# Tuning an antibody against a bacterial SCP2 domain

The target is a bacterial SCP2 domain-containing protein, possibly one domain of a longer chain. Its site is mostly helical, with hydrophobic side chains bordered by polar and positively charged ones.

Target sequence: MATHKAFTQEWLDAWKQKIAGSQEYKEIAKEWEGSVGLICNADPSKNIPNPVYLFTDYWHGDVRDFLVCDETKVQTAKFIMTGDYARWKQVAKKELDATKALMQGKLKLKGDLTYVVRNVKTINKVIDLLTEVQTVWPDDV

Starting antibody Fv: VH: QVQLVQSGAEVKKPGASVKVSCKAFGYTLTDYLMHWVRQAPGQGLEWVGWINPALGETRYAQKFQGRVTMTRDTSISTAYMELSRLRSDDTAVYYCARLQVTEEGIGLDYWGQGTMVTVSS VL: DIQMTQSPSSVSASVGDRVTIACQASQSIRDWVNWYQQRPGKAPQLLIYKASNLQSGVPSRFSGSGSGTDFTLTINSLQPEDFATYYCQQSYSLPFTFGGGTKLEIK

This is the structural model for those sequences.
Amino acid sequence: MATHKAFTQEWLDAWKQKIAGSQEYKEIAKEWEGSVGLICNADPSKNIPNPVYLFTDYWHGDVRDFLVCDETKVQTAKFIMTGDYARWKQVAKKELDATKALMQGKLKLKGDLTYVVRNVKTINKVIDLLTEVQTVWPDDV
Amino acid sequence: QVQLVQSGAEVKKPGASVKVSCKAFGYTLTDYLMHWVRQAPGQGLEWVGWINPALGETRYAQKFQGRVTMTRDTSISTAYMELSRLRSDDTAVYYCARLQVTEEGIGLDYWGQGTMVTVSS
Amino acid sequence: DIQMTQSPSSVSASVGDRVTIACQASQSIRDWVNWYQQRPGKAPQLLIYKASNLQSGVPSRFSGSGSGTDFTLTINSLQPEDFATYYCQQSYSLPFTFGGGTKLEIK
């Protein structure tokens, strides 16, 4: 099984492949329209010297561009979710529910919260598929 | 047991303000959006707005924009709705209601008992 | 804003009857409709969410159906406690909007 360093294009491509190969995702995500920008704040103590910007694009059960990018590109996303590395790692490991994290402010949302809460099942499925990617996190030994 | 307990009935004059409280029991206030819905006597239900208690973020129905303020005090698990520049057509029962969010859908699953606000001269 | 139109505005029925209440949205809301029961002098209670899902503790004589713009609430074999006012509500977009209500009265 290939192992991928978190926040690299290789890792993002592996995640995209898991989503694209899921028939269950296609059915669940039929109504989802729009891109999601993910921002991990810089944390030098966790080997993240600069903010990480990820652009992920979804359309009616399909996945489109998944890009490690810059701030200008990520700000074009329909939804933008921002948080500290510890929160992102908890979400990615299914230790913190993503929708609860957004509602509690552990991740900040720019975008329509009502749309997000209607689509909890889609969000959870995308994260479930991320858990199938063998990931080396920045603070792993 | 989840329960929402609201403050008592209020009688106000036109032009005054009212602040209704909603205390949450049996769950963590910051885990759910709190909605406010009103019902004029003999009438249907009208959505006023919501607050995210964790962040203090709010959304108000257009007709209340500029007159309603929703706040909370998380240390006492309480949400508040304040309505200013009251008019006689603001006479209604005001409810707080929690928004449940699941993979199967969303709905206002627990409601307070309601607070009657009467506006008369 | 999405308008929710309920019919009928009232209905008279006897214990044991089957009652159907209709709700129509002014635009497609897919299946994002909820139903609430309000007994006199009480707060509303959630019965049905996302068109057809029964809220925990709601008797199985209640059911919901529909998608798009047309939705129904059905109560099979009415019980004395079912005489109340029923509201549909769209949860598709803000502002959340409610139907005008249907008052179910004892015949």

All structures and effects here are computed rather than measured, with each effect reflecting how a predicted interface scores. The prefixes H: and L: mark the binder's heavy and light chains, and unprefixed residues belong to the target. Numbering is sequential along each chain.

At the start, H:Leu33 lies against Met103 and Leu113, CDR-H2 covers Met103 to Gly105, and CDR-H3 reaches from Val117 to Asn124. The light chain meets Glu31 and Arg118.

## 1. H:E103D

H:E103D scores far below the starting design, which remains the running best. In CDR-H3, glutamate lies along Val120, Lys121 and Asn124. Aspartate, one carbon shorter, keeps the hydrogen bond to Asn124 but loses that packing. Reach seems to matter, and new contacts at H:Trp50 and L:Phe96 do not compensate.

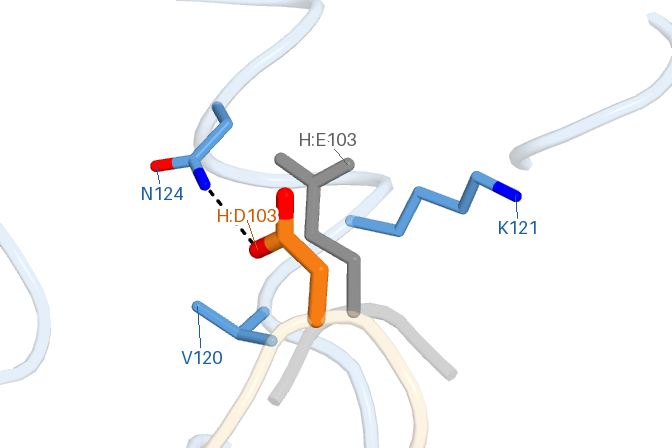
H:E103D near Val120, Lys121 and Asn124, with the old side chain gray, the new one orange and target residues blue. Each close-up shows one of several predicted models, with close polar atoms joined by dashes; the text goes by what most predictions agree on, which may be fewer bonds.

## 2. H:L55Y

With H:L55Y, the antibody is predicted to bind much worse. The CDR-H2 leucine rests against Gln104 and Gly105. The tyrosine variant cannot be placed reliably on the target, so its contacts offer no explanation.

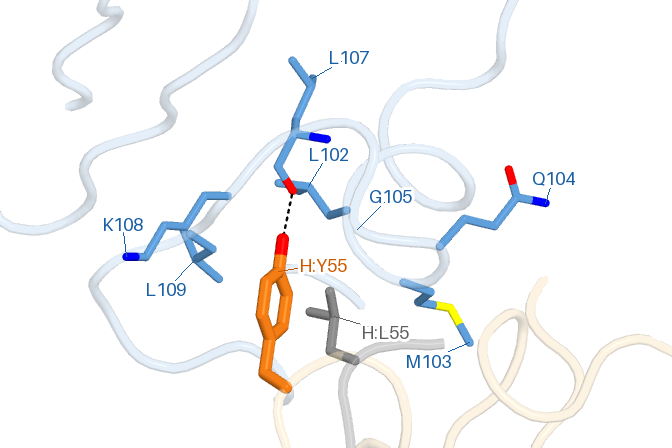
H:L55Y beside the target stretch that includes Gln104, Gly105 and Lys108.

## 3. H:N52V

H:N52V is predicted to improve binding greatly and becomes the running best. This CDR-H2 position trades a hydrogen bond to the Met103 backbone for nonpolar contact with the same residue. H:Trp50 gains Leu113 and Thr114, while H:Val101 exchanges Val120 for Met103. A hydrophobic side chain probably suits this greasy patch better than an amide, which is costly to remove from water.

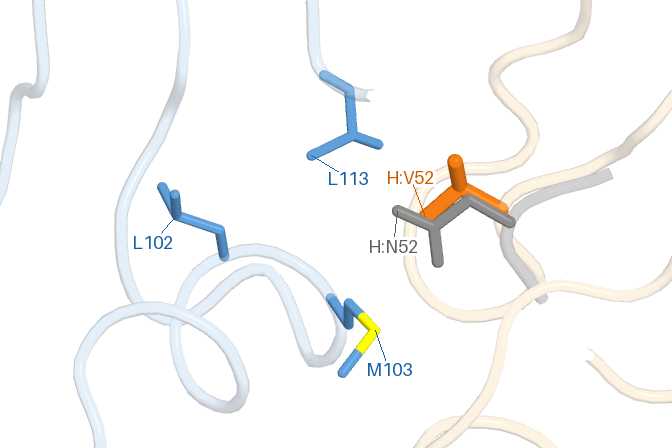
H:N52V with Leu102, Met103 and Leu113.

## 4. H:L33R/L:L94T

The pair H:L33R/L:L94T scores far below the running best. Arginine in CDR-H1 keeps leucine's contacts with Met103 and Leu113 and adds a hydrogen bond to the Leu102 backbone. H:Leu99 gains Met103, but H:Val52 loses it, and H:Asp31 and H:Trp50 also lose contacts. The CDR-L3 position only grazes Thr114, before and after. Burying a charge may be the cost, though neither change is tested alone.

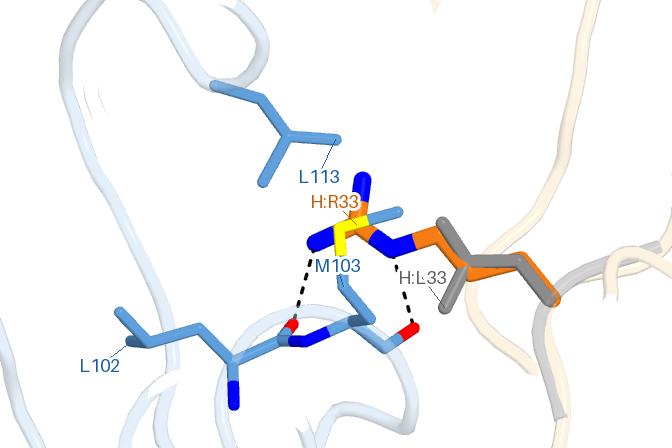
H:L33R near Leu102, Met103 and Leu113, with the old binder laid onto the new pose.

## 5. H:V52I

H:V52I scores about level with the running best, so valine stays. Isoleucine keeps Met103 and also reaches Leu113. The patch appears to have room for the added carbon without rewarding it.

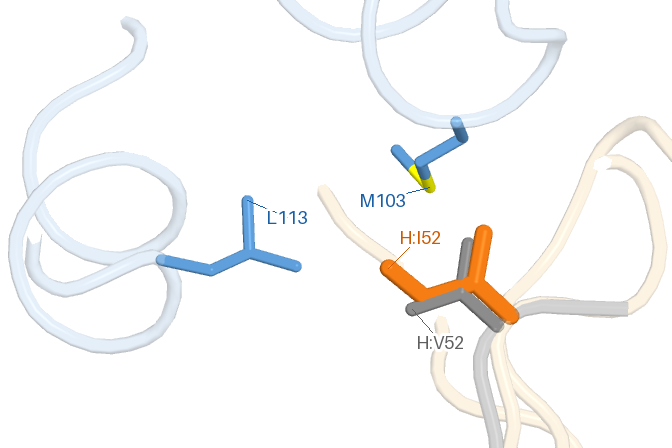
H:V52I beside Met103 and Leu113.

## 6. H:D31Q

The change H:D31Q is predicted to impair binding. In CDR-H1, aspartate touches Lys100 and hydrogen-bonds to Gln104. Glutamine merely leans on Gln104, and L:Phe96 loses Thr114. The missing hydrogen bond, perhaps with the loss of negative charge near a lysine, is a plausible cause.

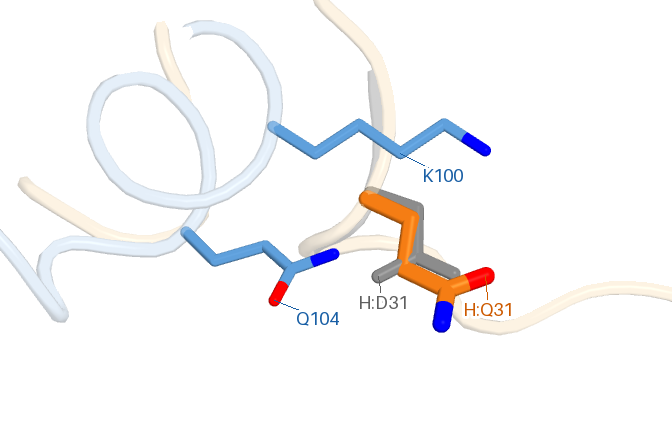
H:D31Q with Lys100 and Gln104.

## 7. L:S93T

L:S93T leaves predicted binding about the same and is not kept. The CDR-L3 serine only brushes Thr114, and threonine makes no lasting contact. H:Asp31 also loses Lys100, suggesting that this contact is dispensable.

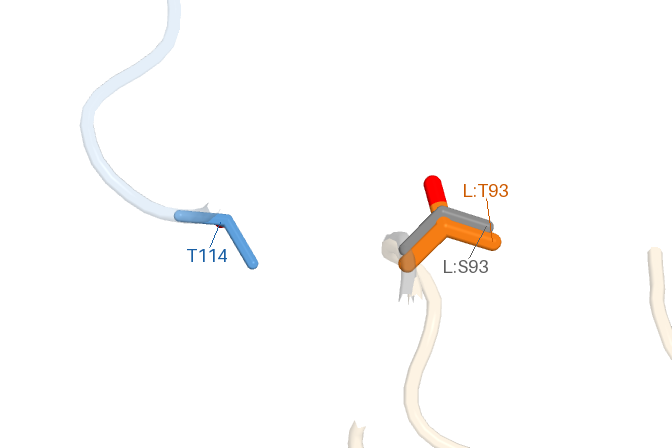
L:S93T near Thr114.

## 8. H:A54Y

The H:A54Y variant is predicted to bind far worse. Alanine in CDR-H2 sits against Gln104, and tyrosine extends to Gly105 as well. However, H:Leu33 loses Leu113, and both H:Trp50 and L:Phe96 lose Thr114. The large ring may push the binder out of register.

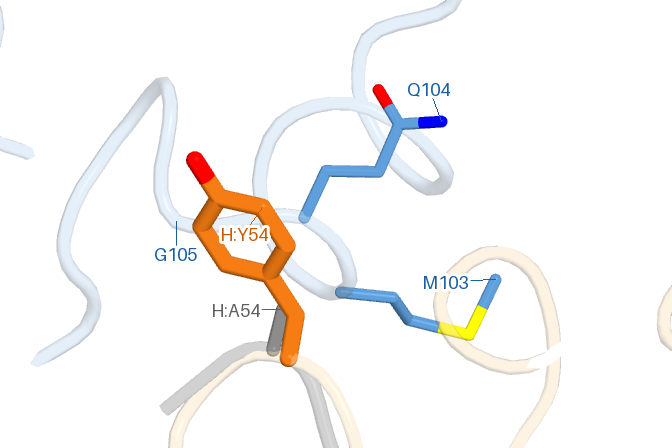
H:A54Y beside Met103, Gln104 and Gly105.

## 9. L:F96Y

L:F96Y scores much like the running best, and phenylalanine stays. With the added hydroxyl, this CDR-L3 ring goes from firm to marginal contact with Thr114, apparently at little cost.

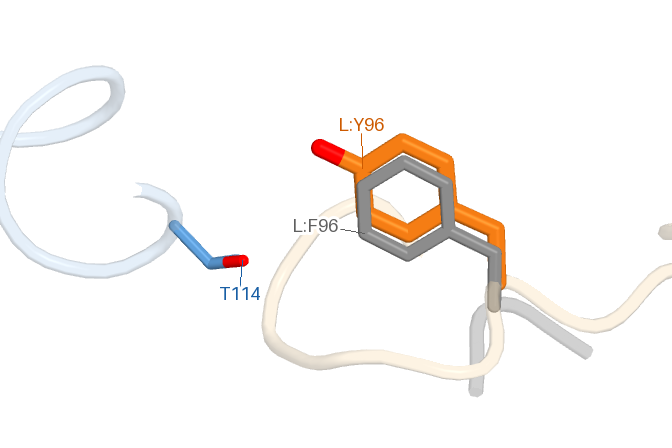
L:F96Y next to Thr114.

## 10. H:L99D/L:R30N

Together, H:L99D/L:R30N are predicted to impair binding severely. Beforehand, H:Leu99 in CDR-H3 skims Val117, while L:Arg30 in CDR-L1 forms a salt bridge with Glu31 and sits near the like charge of Arg118. The variant has no trustworthy pose. Either an acid near hydrophobic surface or removal of the salt bridge could be responsible.

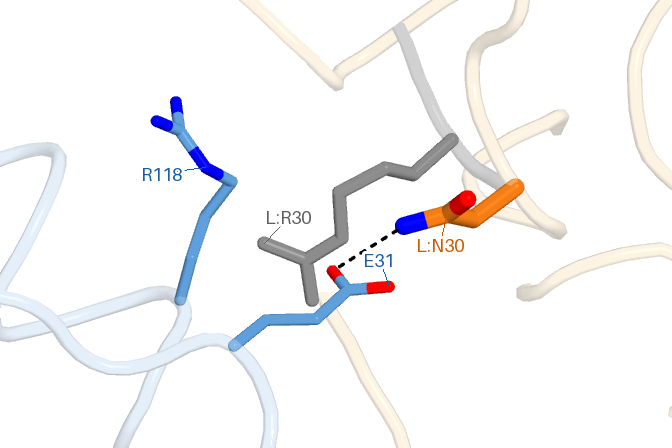
L:R30N with Glu31 and Arg118.

## 11. H:L55Y/H:V101I

H:L55Y/H:V101I scores on a par with the running best and is not carried forward. Tyrosine keeps leucine's Gly105 contact and hydrogen-bonds to the Leu102 backbone. Isoleucine in CDR-H3 keeps Val117 and exchanges Met103 for Thr99. The same tyrosine scores very poorly in variant 2, so its effect seems to depend on context, here H:Val52, H:Ile101 or both.

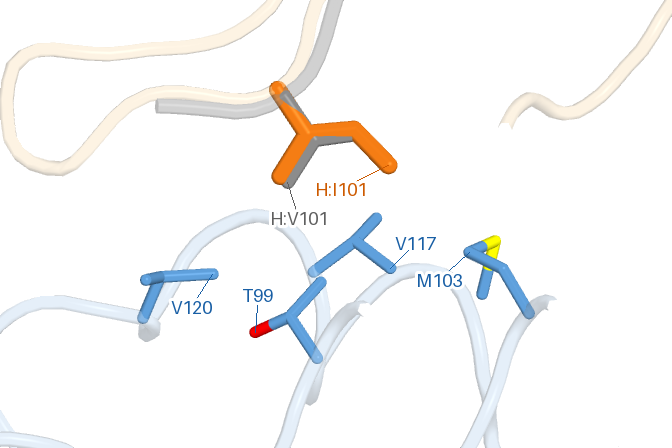
H:V101I among Thr99, Met103, Val117 and Val120.

## 12. H:E104D

Predicted binding hardly moves with H:E104D, so glutamate stays. Shortening this CDR-H3 acid removes only a faint touch on Lys121. Compare the neighboring H:Glu103, where the same substitution gives up substantial packing.

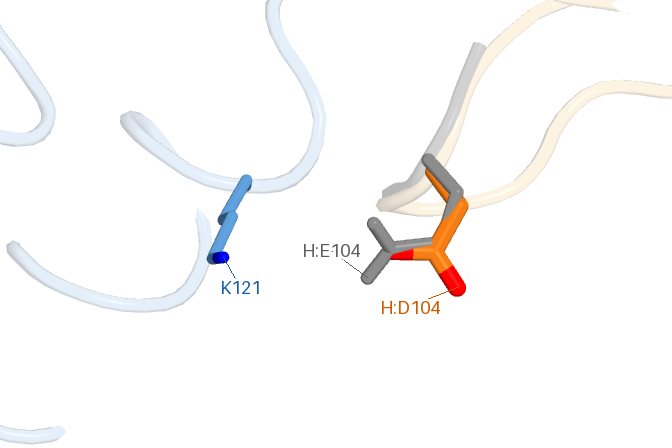
H:E104D near Lys121.

## 13. L:D31E/L:S91A

L:D31E/L:S91A scores above the running best and replaces it. Neither acid at the CDR-L1 position holds a steady target contact. In CDR-L3, serine grazes Arg118, while alanine grazes both Arg118 and Thr114. These marginal contacts do not explain the gain, and neither change can be credited alone.

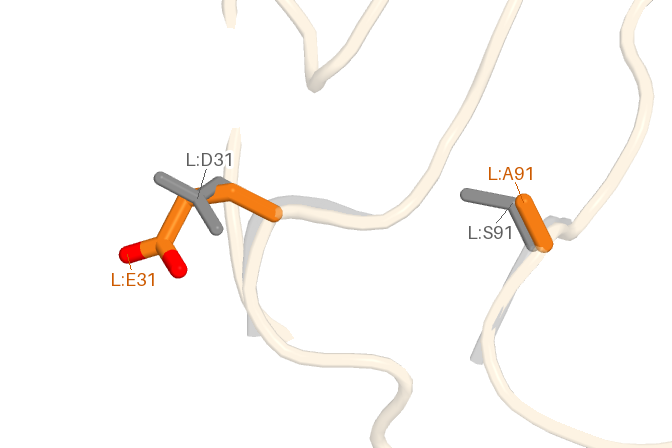
L:D31E/L:S91A, with no target residue close enough to draw.

## 14. H:V52L/L:A91V

The H:V52L/L:A91V variant is predicted to bind better, and both changes are carried forward. Leucine lies against Met103 as valine does, L:Val91 stays at the fringe of Thr114 and Arg118, and H:Val101 loses Met103. The larger nonpolar side chains may fill space more snugly, but the contacts do not show which change helps.

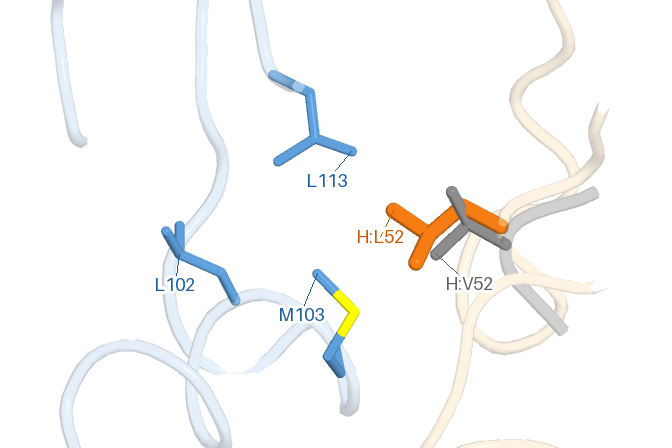
H:V52L with Leu102, Met103 and Leu113.

## 15. L:W32D/L:Y92F

L:W32D/L:Y92F scores about the same as the running best and is set aside. In CDR-L1, tryptophan's packing against Arg118 gives way to a salt bridge, and H:Ile106 also meets that arginine. In CDR-L3, phenylalanine retains both the packing and the backbone hydrogen bond to Arg118, neither of which needs a hydroxyl. Charge pairing may offset the lost ring.

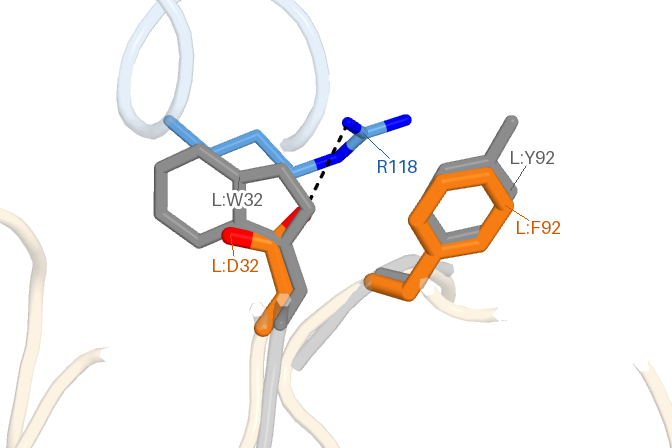
L:W32D/L:Y92F around Arg118.

## 16. H:A54F/L:W32E

H:A54F/L:W32E is predicted to impair binding sharply. Phenylalanine adds Gly105 to alanine's Gln104 contact. Glutamate lies against Arg118 in place of tryptophan, without forming a salt bridge. The resemblance to variant 8 points toward the ring replacing H:Ala54, although the glutamate may contribute.

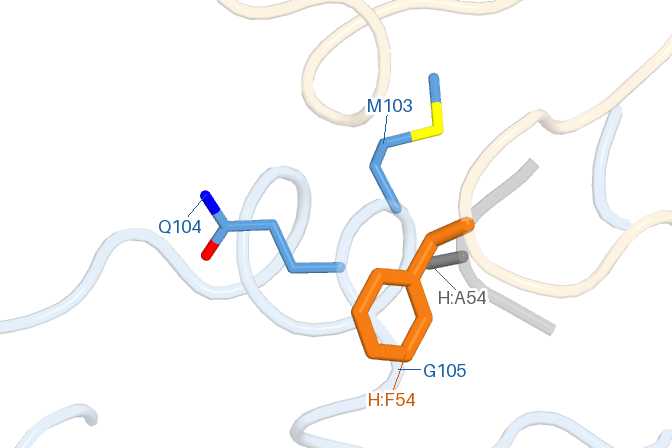
H:A54F beside Met103, Gln104 and Gly105.

## 17. L:W32Y

With L:W32Y, the antibody is predicted to bind about equally well, and tryptophan stays. Tyrosine preserves contact with Arg118 and adds a hydrogen bond to its backbone, while H:Ile106 also reaches Arg118. These additions may simply balance the smaller ring.

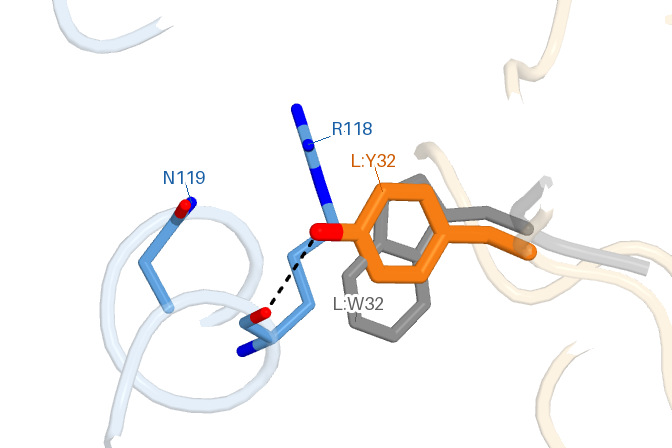
L:W32Y with Arg118 and Asn119.

## What the target wants

The overall best is variant 14, which carries H:N52L/L:D31E/L:S91V relative to the start. It scores far above the starting design, and its interface is predicted with confidence.

Final design: VH: QVQLVQSGAEVKKPGASVKVSCKAFGYTLTDYLMHWVRQAPGQGLEWVGWILPALGETRYAQKFQGRVTMTRDTSISTAYMELSRLRSDDTAVYYCARLQVTEEGIGLDYWGQGTMVTVSS VL: DIQMTQSPSSVSASVGDRVTIACQASQSIREWVNWYQQRPGKAPQLLIYKASNLQSGVPSRFSGSGSGTDFTLTINSLQPEDFATYYCQQVYSLPFTFGGGTKLEIK

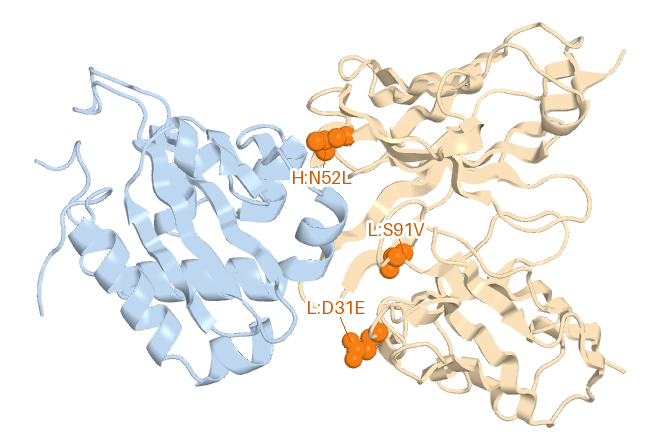
The final complex, with the target pale blue, the binder pale orange and side chains that differ from the start as orange spheres.

The predictions favor a hydrophobic center over Met103 and Leu113, built from H:Leu33, H:Trp50 and an aliphatic residue such as H:Leu52. Beside it, H:Val101 and H:Ile106 cover Val117. At the edges they favor particular acids: H:Asp31 to hydrogen-bond with Gln104, and H:Glu103 for its reach along Val120, Lys121 and Asn124.

Around Arg118 the predictions are more permissive. L:Trp32 can become tyrosine, or aspartate when L:Tyr92 becomes phenylalanine. L:Glu31 and L:Val91 belong to the best design, but their individual value is unresolved.

The predictions disfavor an aromatic ring in place of H:Ala54 and a shorter acid in place of H:Glu103, and they tolerate tyrosine at H:Leu55 in only one of two backgrounds. With less certainty, because the changes come in pairs, they also argue against placing charge at H:Leu33 or H:Leu99 and against giving up L:Arg30.